Scientist: An aspartate sits at the heart of a helical, largely acidic site on DNA polymerase III subunit beta from Porphyromonas macacae. The binder is a nanobody, numbered sequentially along its chain.

Target: MNNVLKITKVNPSKELIGKLEALLANMQIFYTNLRALHWHIEGKQFFELHKQYENLYDEMAEQIDEVAERLLQLGAKPENKFSEYLKISSIKEIGKISDAKEGIAIVEEGYGVLISLEREIIDAAEPVKDEVTTDLMVGFLGGQEKLIWMLNAYKG

Starting nanobody: QVQLVETGGGLVQTGGSLRLSCKASGRTDGIINMGWFRQAPGKERDFVAKIYSYVDKTTYADSVKGRFTISRDNASNMVYLLMNNLKPEDTAVYYCAALVNVRREGRRRENVEYWGQGTQVTVSS

Folding the sequences together gives this model.
Amino acid sequence: MNNVLKITKVNPSKELIGKLEALLANMQIFYTNLRALHWHIEGKQFFELHKQYENLYDEMAEQIDEVAERLLQLGAKPENKFSEYLKISSIKEIGKISDAKEGIAIVEEGYGVLISLEREIIDAAEPVKDEVTTDLMVGFLGGQEKLIWMLNAYKG
Amino acid sequence: QVQLVETGGGLVQTGGSLRLSCKASGRTDGIINMGWFRQAPGKERDFVAKIYSYVDKTTYADSVKGRFTISRDNASNMVYLLMNNLKPEDTAVYYCAALVNVRREGRRRENVEYWGQGTQVTVSS
Repeated sequence: MNNVLKITKVNPSKELIGKLEALLANMQIFYTNLRALHWHIEGKQFFELHKQYENLYDEMAEQIDEVAERLLQLGAKPENKFSEYLKISSIKEIGKISDAKEGIAIVEEGYGVLISLEREIIDAAEPVKDEVTTDLMVGFLGGQEKLIWMLNAYKG
Repeated sequence: QVQLVETGGGLVQTGGSLRLSCKASGRTDGIINMGWFRQAPGKERDFVAKIYSYVDKTTYADSVKGRFTISRDNASNMVYLLMNNLKPEDTAVYYCAALVNVRREGRRRENVEYWGQGTQVTVSS
């Protein structure tokens, strides 16, 4: 017994690793932007958005850790310098945004970038049969796309 | 807290066709993928096919490629397995399964497998 049917090992491509690193960098910048939105929100929607922005960056912190740990599982070393994240990320730092409509637009744009990358990662994972990464990305997509729909409804 | 109910099993002759259905109910908003596994008497449960949520992606076991088709009806929360050109070797209990991303007490997300009760498919000579 125990020809250990080897658990199918993933030999990740440079493309898959690079896209996961891009996702990590964008998430880190977006996480900080969500915290800034949480700090600076003012006006009639304060109680709703102050809480909602907090829920979002708490969720983002978990997803960041999952991406970094997946990189480690794939034999890569996740980037940890914010100066490097800034070079990699297409999401840019924001100013002090207190306006609700502007903040919601920033959230929608940020998640749009993440969703696009996650779909690209799924495509990159297929040739190397990395089903674990695919499952992780689809899990992110489900929650993030639902959020976009809800934000669109909230804007009216 | 996802419930899966299979229907559509039965007896069919070699070369015939059968369509299995799986209805997902409960808290379905975290479903990553749904699919089918089968278990012949005395054998381990084997993967058959799966379909992903939110992306256009399906996966099949080699033994069923070209004969079986998995599909989804988002409006009804149904996943189907169309089985064509059935062979005696396809005889098994077929189980619907879902992989679901959930948040449990303690605030950690995790992927949990849910399983249906199974439906018997018998392919006679």

Colleague: That is the target's Asp135, met by the binder's Ile32, Tyr52 and Leu99. All structures and outcomes here are computer predictions, not measurements. Each trial is compared with the parent, the best design so far.

Scientist: Do tryptophan in place of Tyr52, lysine in place of Asn101 and arginine in place of Asn111 weaken binding?

Colleague: No, they are predicted to strengthen it, and all carry forward. In CDR2, Trp52 keeps tyrosine's contacts with the target's Thr134, Asp135 and Val138 and adds Glu131. In CDR3, Lys101 and Arg111 replace largely idle asparagines and form salt bridges with the target's Glu59 and Glu66. The credit cannot be divided here.

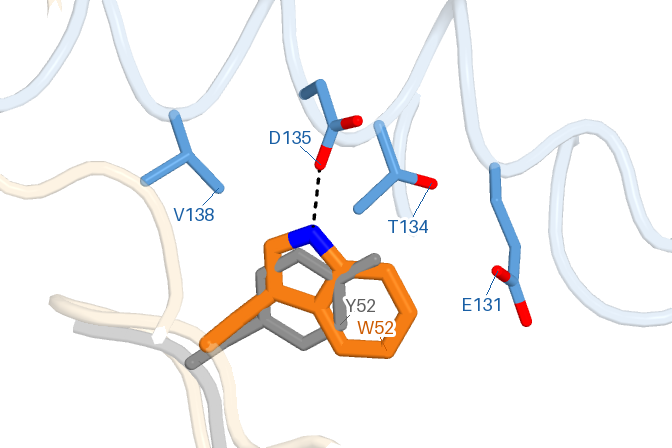
Tryptophan (orange) in place of Tyr52 (gray), with the target's Glu131, Thr134, Asp135 and Val138 (blue). Here and below, any dashes link polar atoms that lie close in one sampled model; the text goes by what most predictions agree on, which may be fewer bonds.

Scientist: How does a variant with asparagine in place of Asp29, methionine in place of Trp52 and proline in place of Arg111 compare?

Colleague: Its predicted binding is far weaker, with no reliable placement. It gives up the tryptophan ring and the charges that pair with the target's Lys146 and Glu66; any could matter.

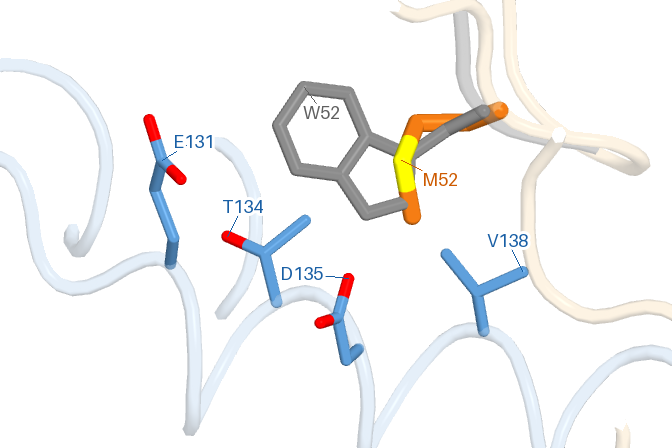
Methionine in place of Trp52, near the target's Thr134, Asp135 and Val138.

Scientist: How would binding shift with leucine in place of Ile32, asparagine in place of Lys57 and lysine in place of Arg111?

Colleague: It would likely weaken sharply, and the docking becomes uncertain. In the parent, Ile32 lies against the target's Asp135, Val138 and Gly139, and Lys57 pairs with its Glu126. Altered shape or lost charge could be responsible.

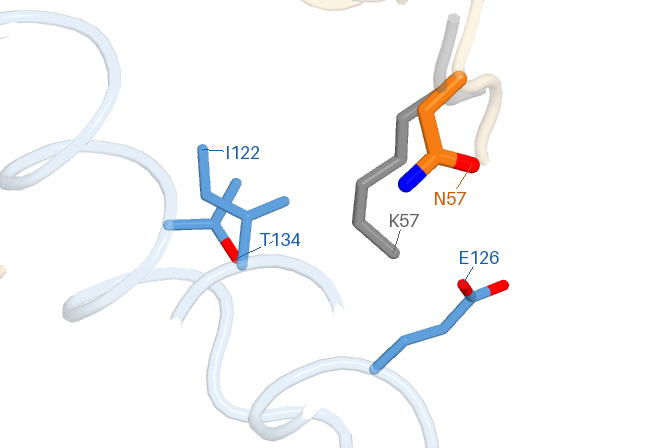
Asparagine in place of Lys57, overlaid on the parent's pose near the target's Ile122 and Glu126.

Scientist: Does threonine in place of Asn33 weaken binding?

Colleague: Yes, in the prediction. Asn33, in CDR1, hydrogen-bonds to the target's Asp135, which the shorter threonine only grazes. A new salt bridge from the binder's Arg109 to the target's Glu62 apparently cannot compensate.

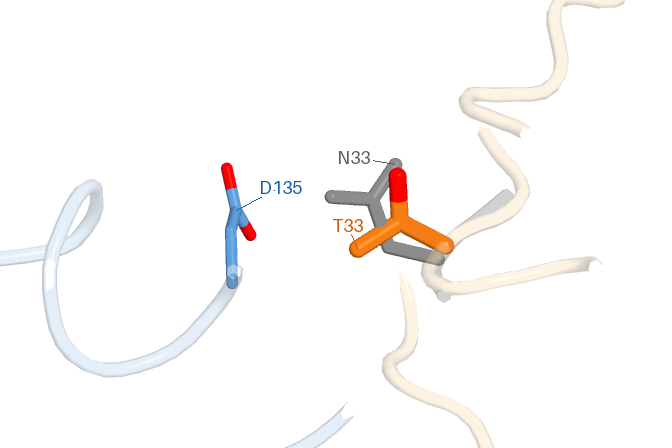
Threonine in place of Asn33, beside the target's Asp135.

Scientist: Describe the variant with lysine in place of Arg107, tyrosine in place of Arg108 and lysine in place of Arg109.

Colleague: It is expected to bind far more weakly, with no settled pose. In the parent, Arg107 and Arg108 merely brush the target's Glu62, while Arg109 bonds to its backbone and touches Glu66. These contacts do not single out a cause.

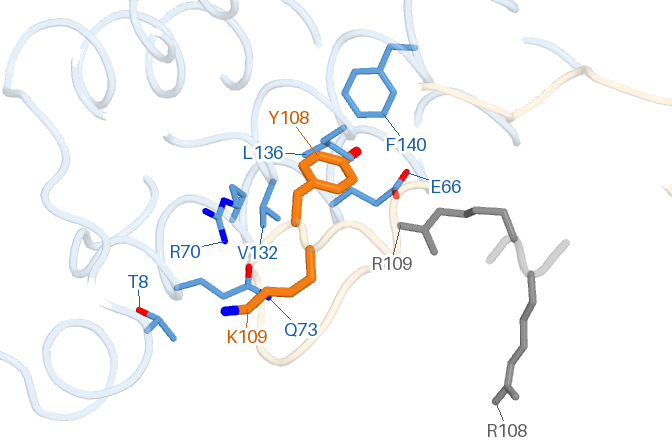
Tyrosine in place of Arg108 and lysine in place of Arg109, overlaid on the parent's pose near the target's Glu66 and Arg70.

Scientist: What would happen with isoleucine in place of the binder's Thr59 and lysine in place of Arg103?

Colleague: Binding would probably strengthen, so both join the parent. Ile59 rests against the target's Glu131, which threonine scarcely reaches. Lys103 loses arginine's salt bridges to the target's Glu59 and Glu62. Perhaps added packing outweighs exposed charge pairs, but neither substitution is tested alone.

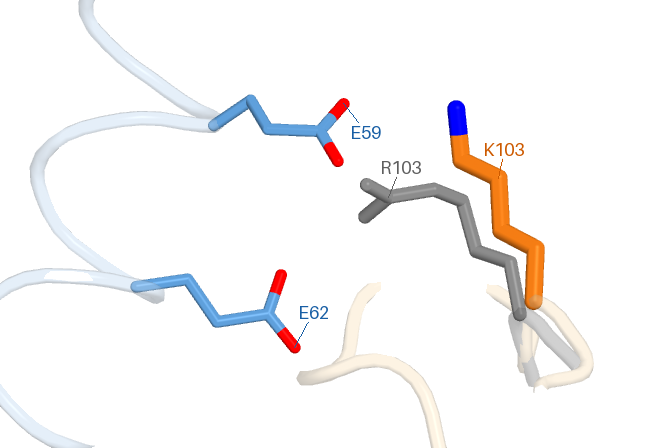
Lysine in place of Arg103, near the target's Glu59 and Glu62.

Scientist: Does tyrosine in place of Trp52 weaken binding?

Colleague: Yes, the computed binding is weaker. Tyrosine still hydrogen-bonds to the target's Asp135 but misses Glu131, and the binder's Lys57 shifts from the target's Ile122 and Asp123 toward Thr134. The larger ring seems to fill this spot better.

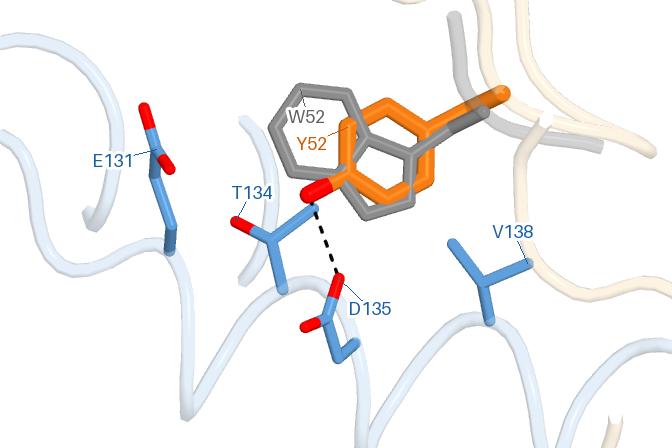
Tyrosine in place of Trp52, with the target's Glu131, Thr134, Asp135 and Val138.

Scientist: How does tyrosine in place of Trp52 fare alongside arginine in place of Tyr54?

Colleague: Predicted binding is again weaker than the parent's. Arg54 keeps the backbone hydrogen bond to the target's Arg119, reaches Leu141 and pairs with Glu145. But Tyr52 again misses Glu131, and the binder's Arg109 loses its bridge to the target's Glu59.

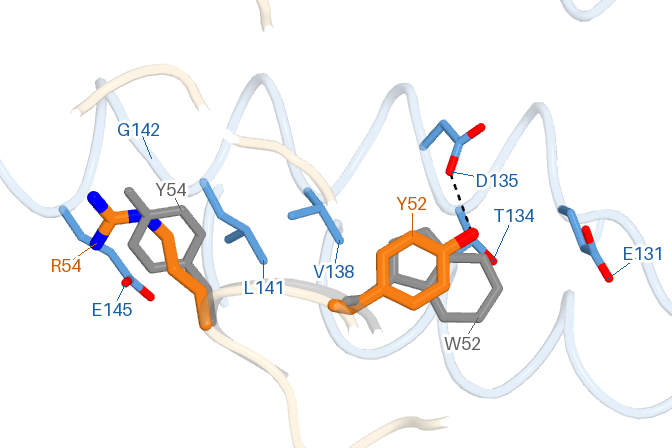
Tyrosine in place of Trp52 and arginine in place of Tyr54, near the target's Asp135, Leu141 and Glu145.

Scientist: How would binding respond to asparagine in place of Ser53, proline in place of Lys57 and arginine in place of Ile59?

Colleague: It would likely weaken. Asn53, like serine, hardly meets the target's Val138. Proline gives up lysine's salt bridges to the target's Asp123 and Glu126, while Arg59 forms bridges to Glu126 and Glu131. Moving the charge may be a poor trade, or proline may strain CDR2.

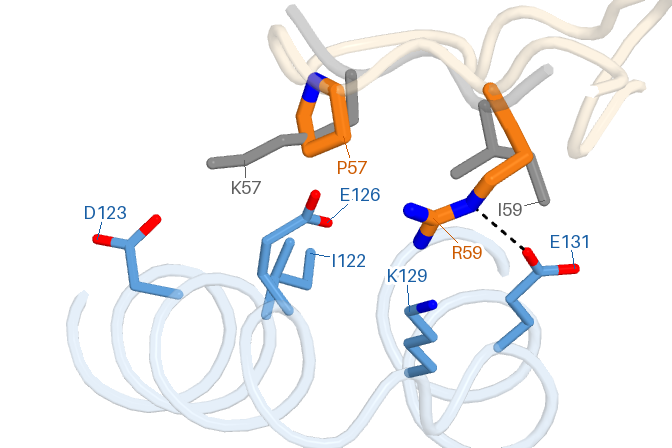
Proline in place of Lys57 and arginine in place of Ile59, near the target's Asp123, Glu126 and Glu131.

Scientist: Does methionine in place of Arg108 weaken binding?

Colleague: Yes, greatly, in the model, which no longer places the nanobody reliably. In this parent, Arg108 pairs with the target's Asp65 and Glu69. Methionine is long but neutral, so the charge probably matters.

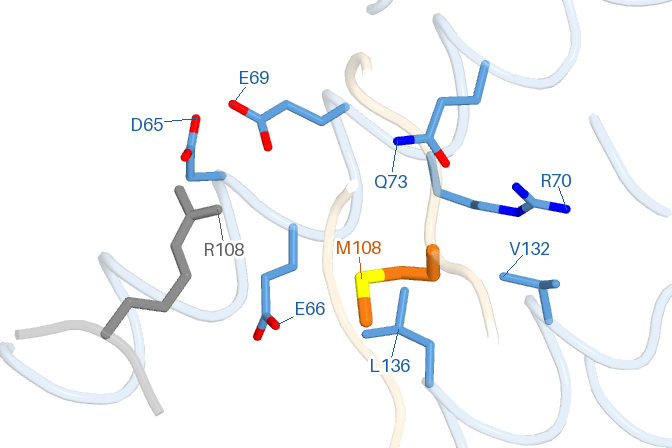
Methionine in place of Arg108, overlaid on the parent's pose near the target's Asp65 and Glu69.

Scientist: Describe the variant with methionine in place of Ile32, tyrosine in place of Lys57 and alanine in place of Arg109.

Colleague: Its expected binding is far weaker and its position unresolved. It changes the side chain over the target's Val138 and removes charges facing its Asp123, Glu126 and Glu59. These effects cannot be separated.

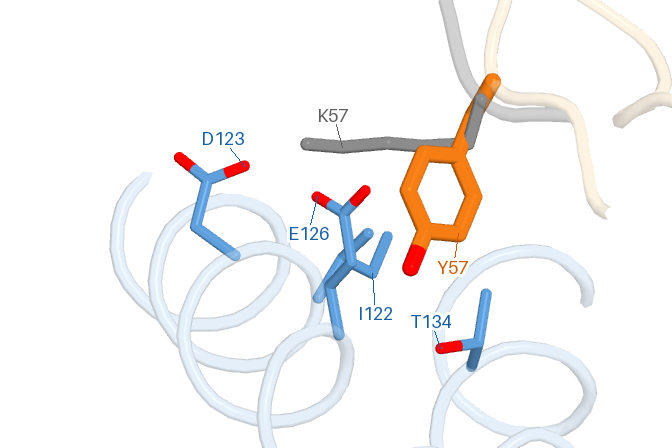
Tyrosine in place of Lys57, overlaid on the parent's pose near the target's Asp123 and Glu126.

Scientist: How would binding shift with histidine in place of Leu99?

Colleague: It would probably stay about the same, so the parent stands. Both side chains lean on the target's Asp135, suggesting that this CDR3 position accepts some polarity.

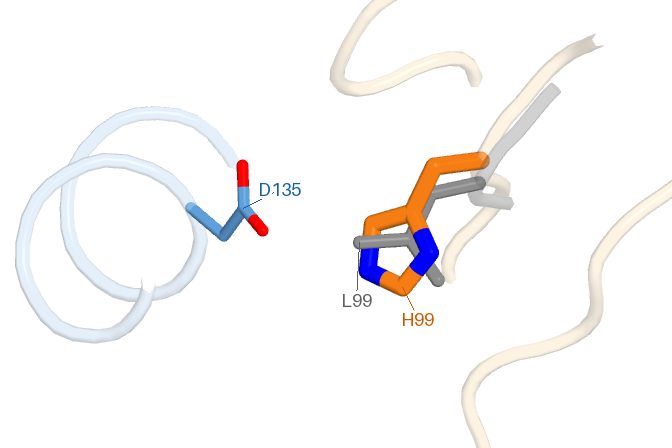
Histidine in place of Leu99, beside the target's Asp135.

Scientist: Does phenylalanine in place of Arg109 weaken binding?

Colleague: No, it is predicted to strengthen it, and it carries forward. The ring lies against the target's Glu59 instead of forming a salt bridge, and the backbone hydrogen bond to Glu62 survives. The binder's Lys101 also gains a hydrogen bond to the backbone of the target's Gly139. CDR3 may simply sit better.

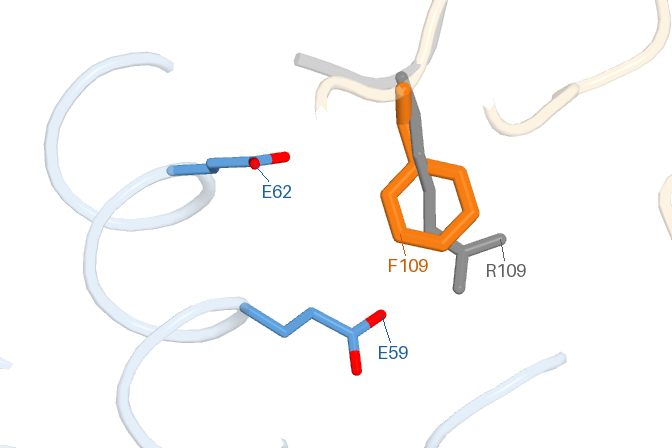
Phenylalanine in place of Arg109, with the target's Glu59 and Glu62.

Scientist: How do glycine in place of Ile32, glutamine in place of Lys57 and leucine in place of Arg111 compare?

Colleague: Modelled binding is far weaker, with no trustworthy arrangement. Glycine removes the side chain covering the target's Val138 and Gly139, and the other substitutions neutralize partners of its Asp123, Glu126 and Glu66. Any could contribute.

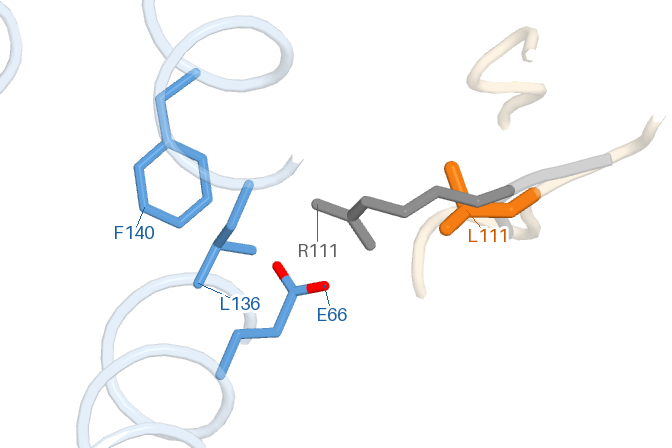
Leucine in place of Arg111, overlaid on the parent's pose near the target's Glu66, Leu136 and Phe140.

Scientist: What would follow from tyrosine in place of Trp52, valine in place of Ile59 and serine in place of Arg107?

Colleague: Binding would likely weaken greatly. Val59 still touches the target's Glu131, and Ser107 meets its Asp58. Tyr52 misses Glu131, and the binder's Lys57 again leaves the target's Ile122 and Asp123. That resembles tyrosine alone, so the contacts do not explain the steeper fall.

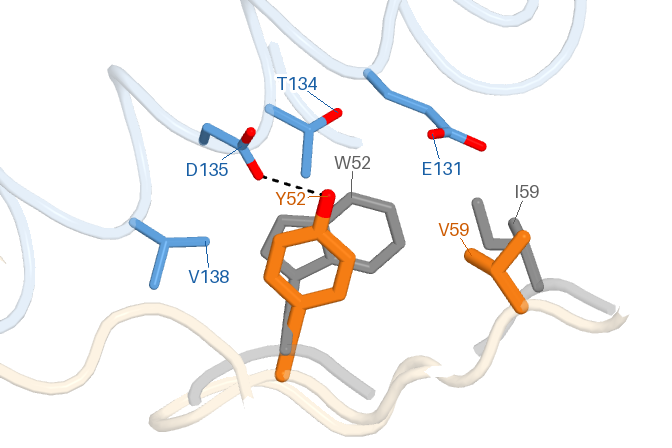
Tyrosine in place of Trp52 and valine in place of Ile59, near the target's Glu131, Thr134 and Val138.

Scientist: Does asparagine in place of Lys101 weaken binding?

Colleague: Yes, the prediction falls sharply and the pose becomes doubtful. Lys101 lies against the target's Gly139 and bonds to its backbone. Asparagine, which makes no lasting contact in the starting design, probably lacks the reach or charge.

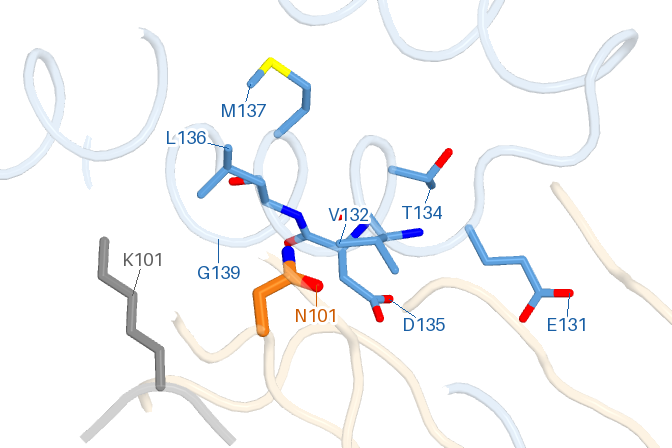
Asparagine in place of Lys101, overlaid on the parent's pose near the target's Asp135 and Gly139.

Scientist: Which design is best overall?

Colleague: The one carrying Trp52, Ile59, Lys101, Lys103, Phe109 and Arg111. It is predicted to bind far better than the start, with a confidently modelled interface.

Its sequence: QVQLVETGGGLVQTGGSLRLSCKASGRTDGIINMGWFRQAPGKERDFVAKIWSYVDKTIYADSVKGRFTISRDNASNMVYLLMNNLKPEDTAVYYCAALVKVKREGRRFERVEYWGQGTQVTVSS

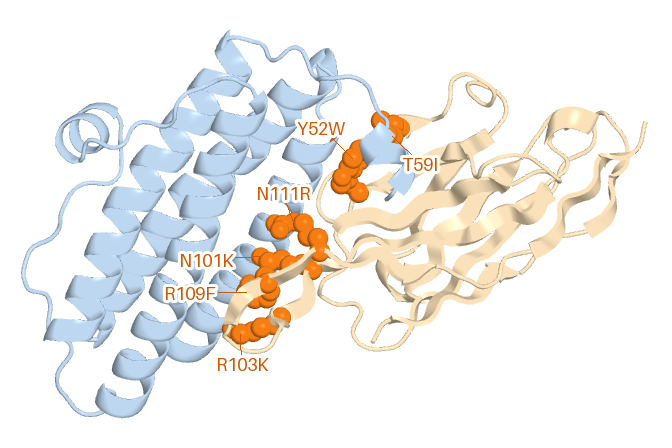
The final complex, with the target pale blue, the binder pale orange and side chains that differ from the start as orange spheres.

Scientist: What does this target want from a binder?

Colleague: The predictions favor close cover of the target's helix from Glu131 to Gly139: a large aromatic at binder position 52, asparagine at 33 bonding to Asp135, and lysine at 101 reaching Gly139. They also favor phenylalanine at 109 and arginine at 108, although Arg108 is not among the final design's steady contacts. Position 99 accepts leucine or histidine.

The binder's Ile32 and Ile59 add packing, and its Asp29, Lys57 and Arg111 meet opposite charges, but none is tested alone. The predictions argue against shrinking Trp52, shortening Asn33, or neutralizing Lys101 or Arg108. They also warn against judging by salt bridges alone: even on this acidic surface, a well-placed ring can do better than a charge.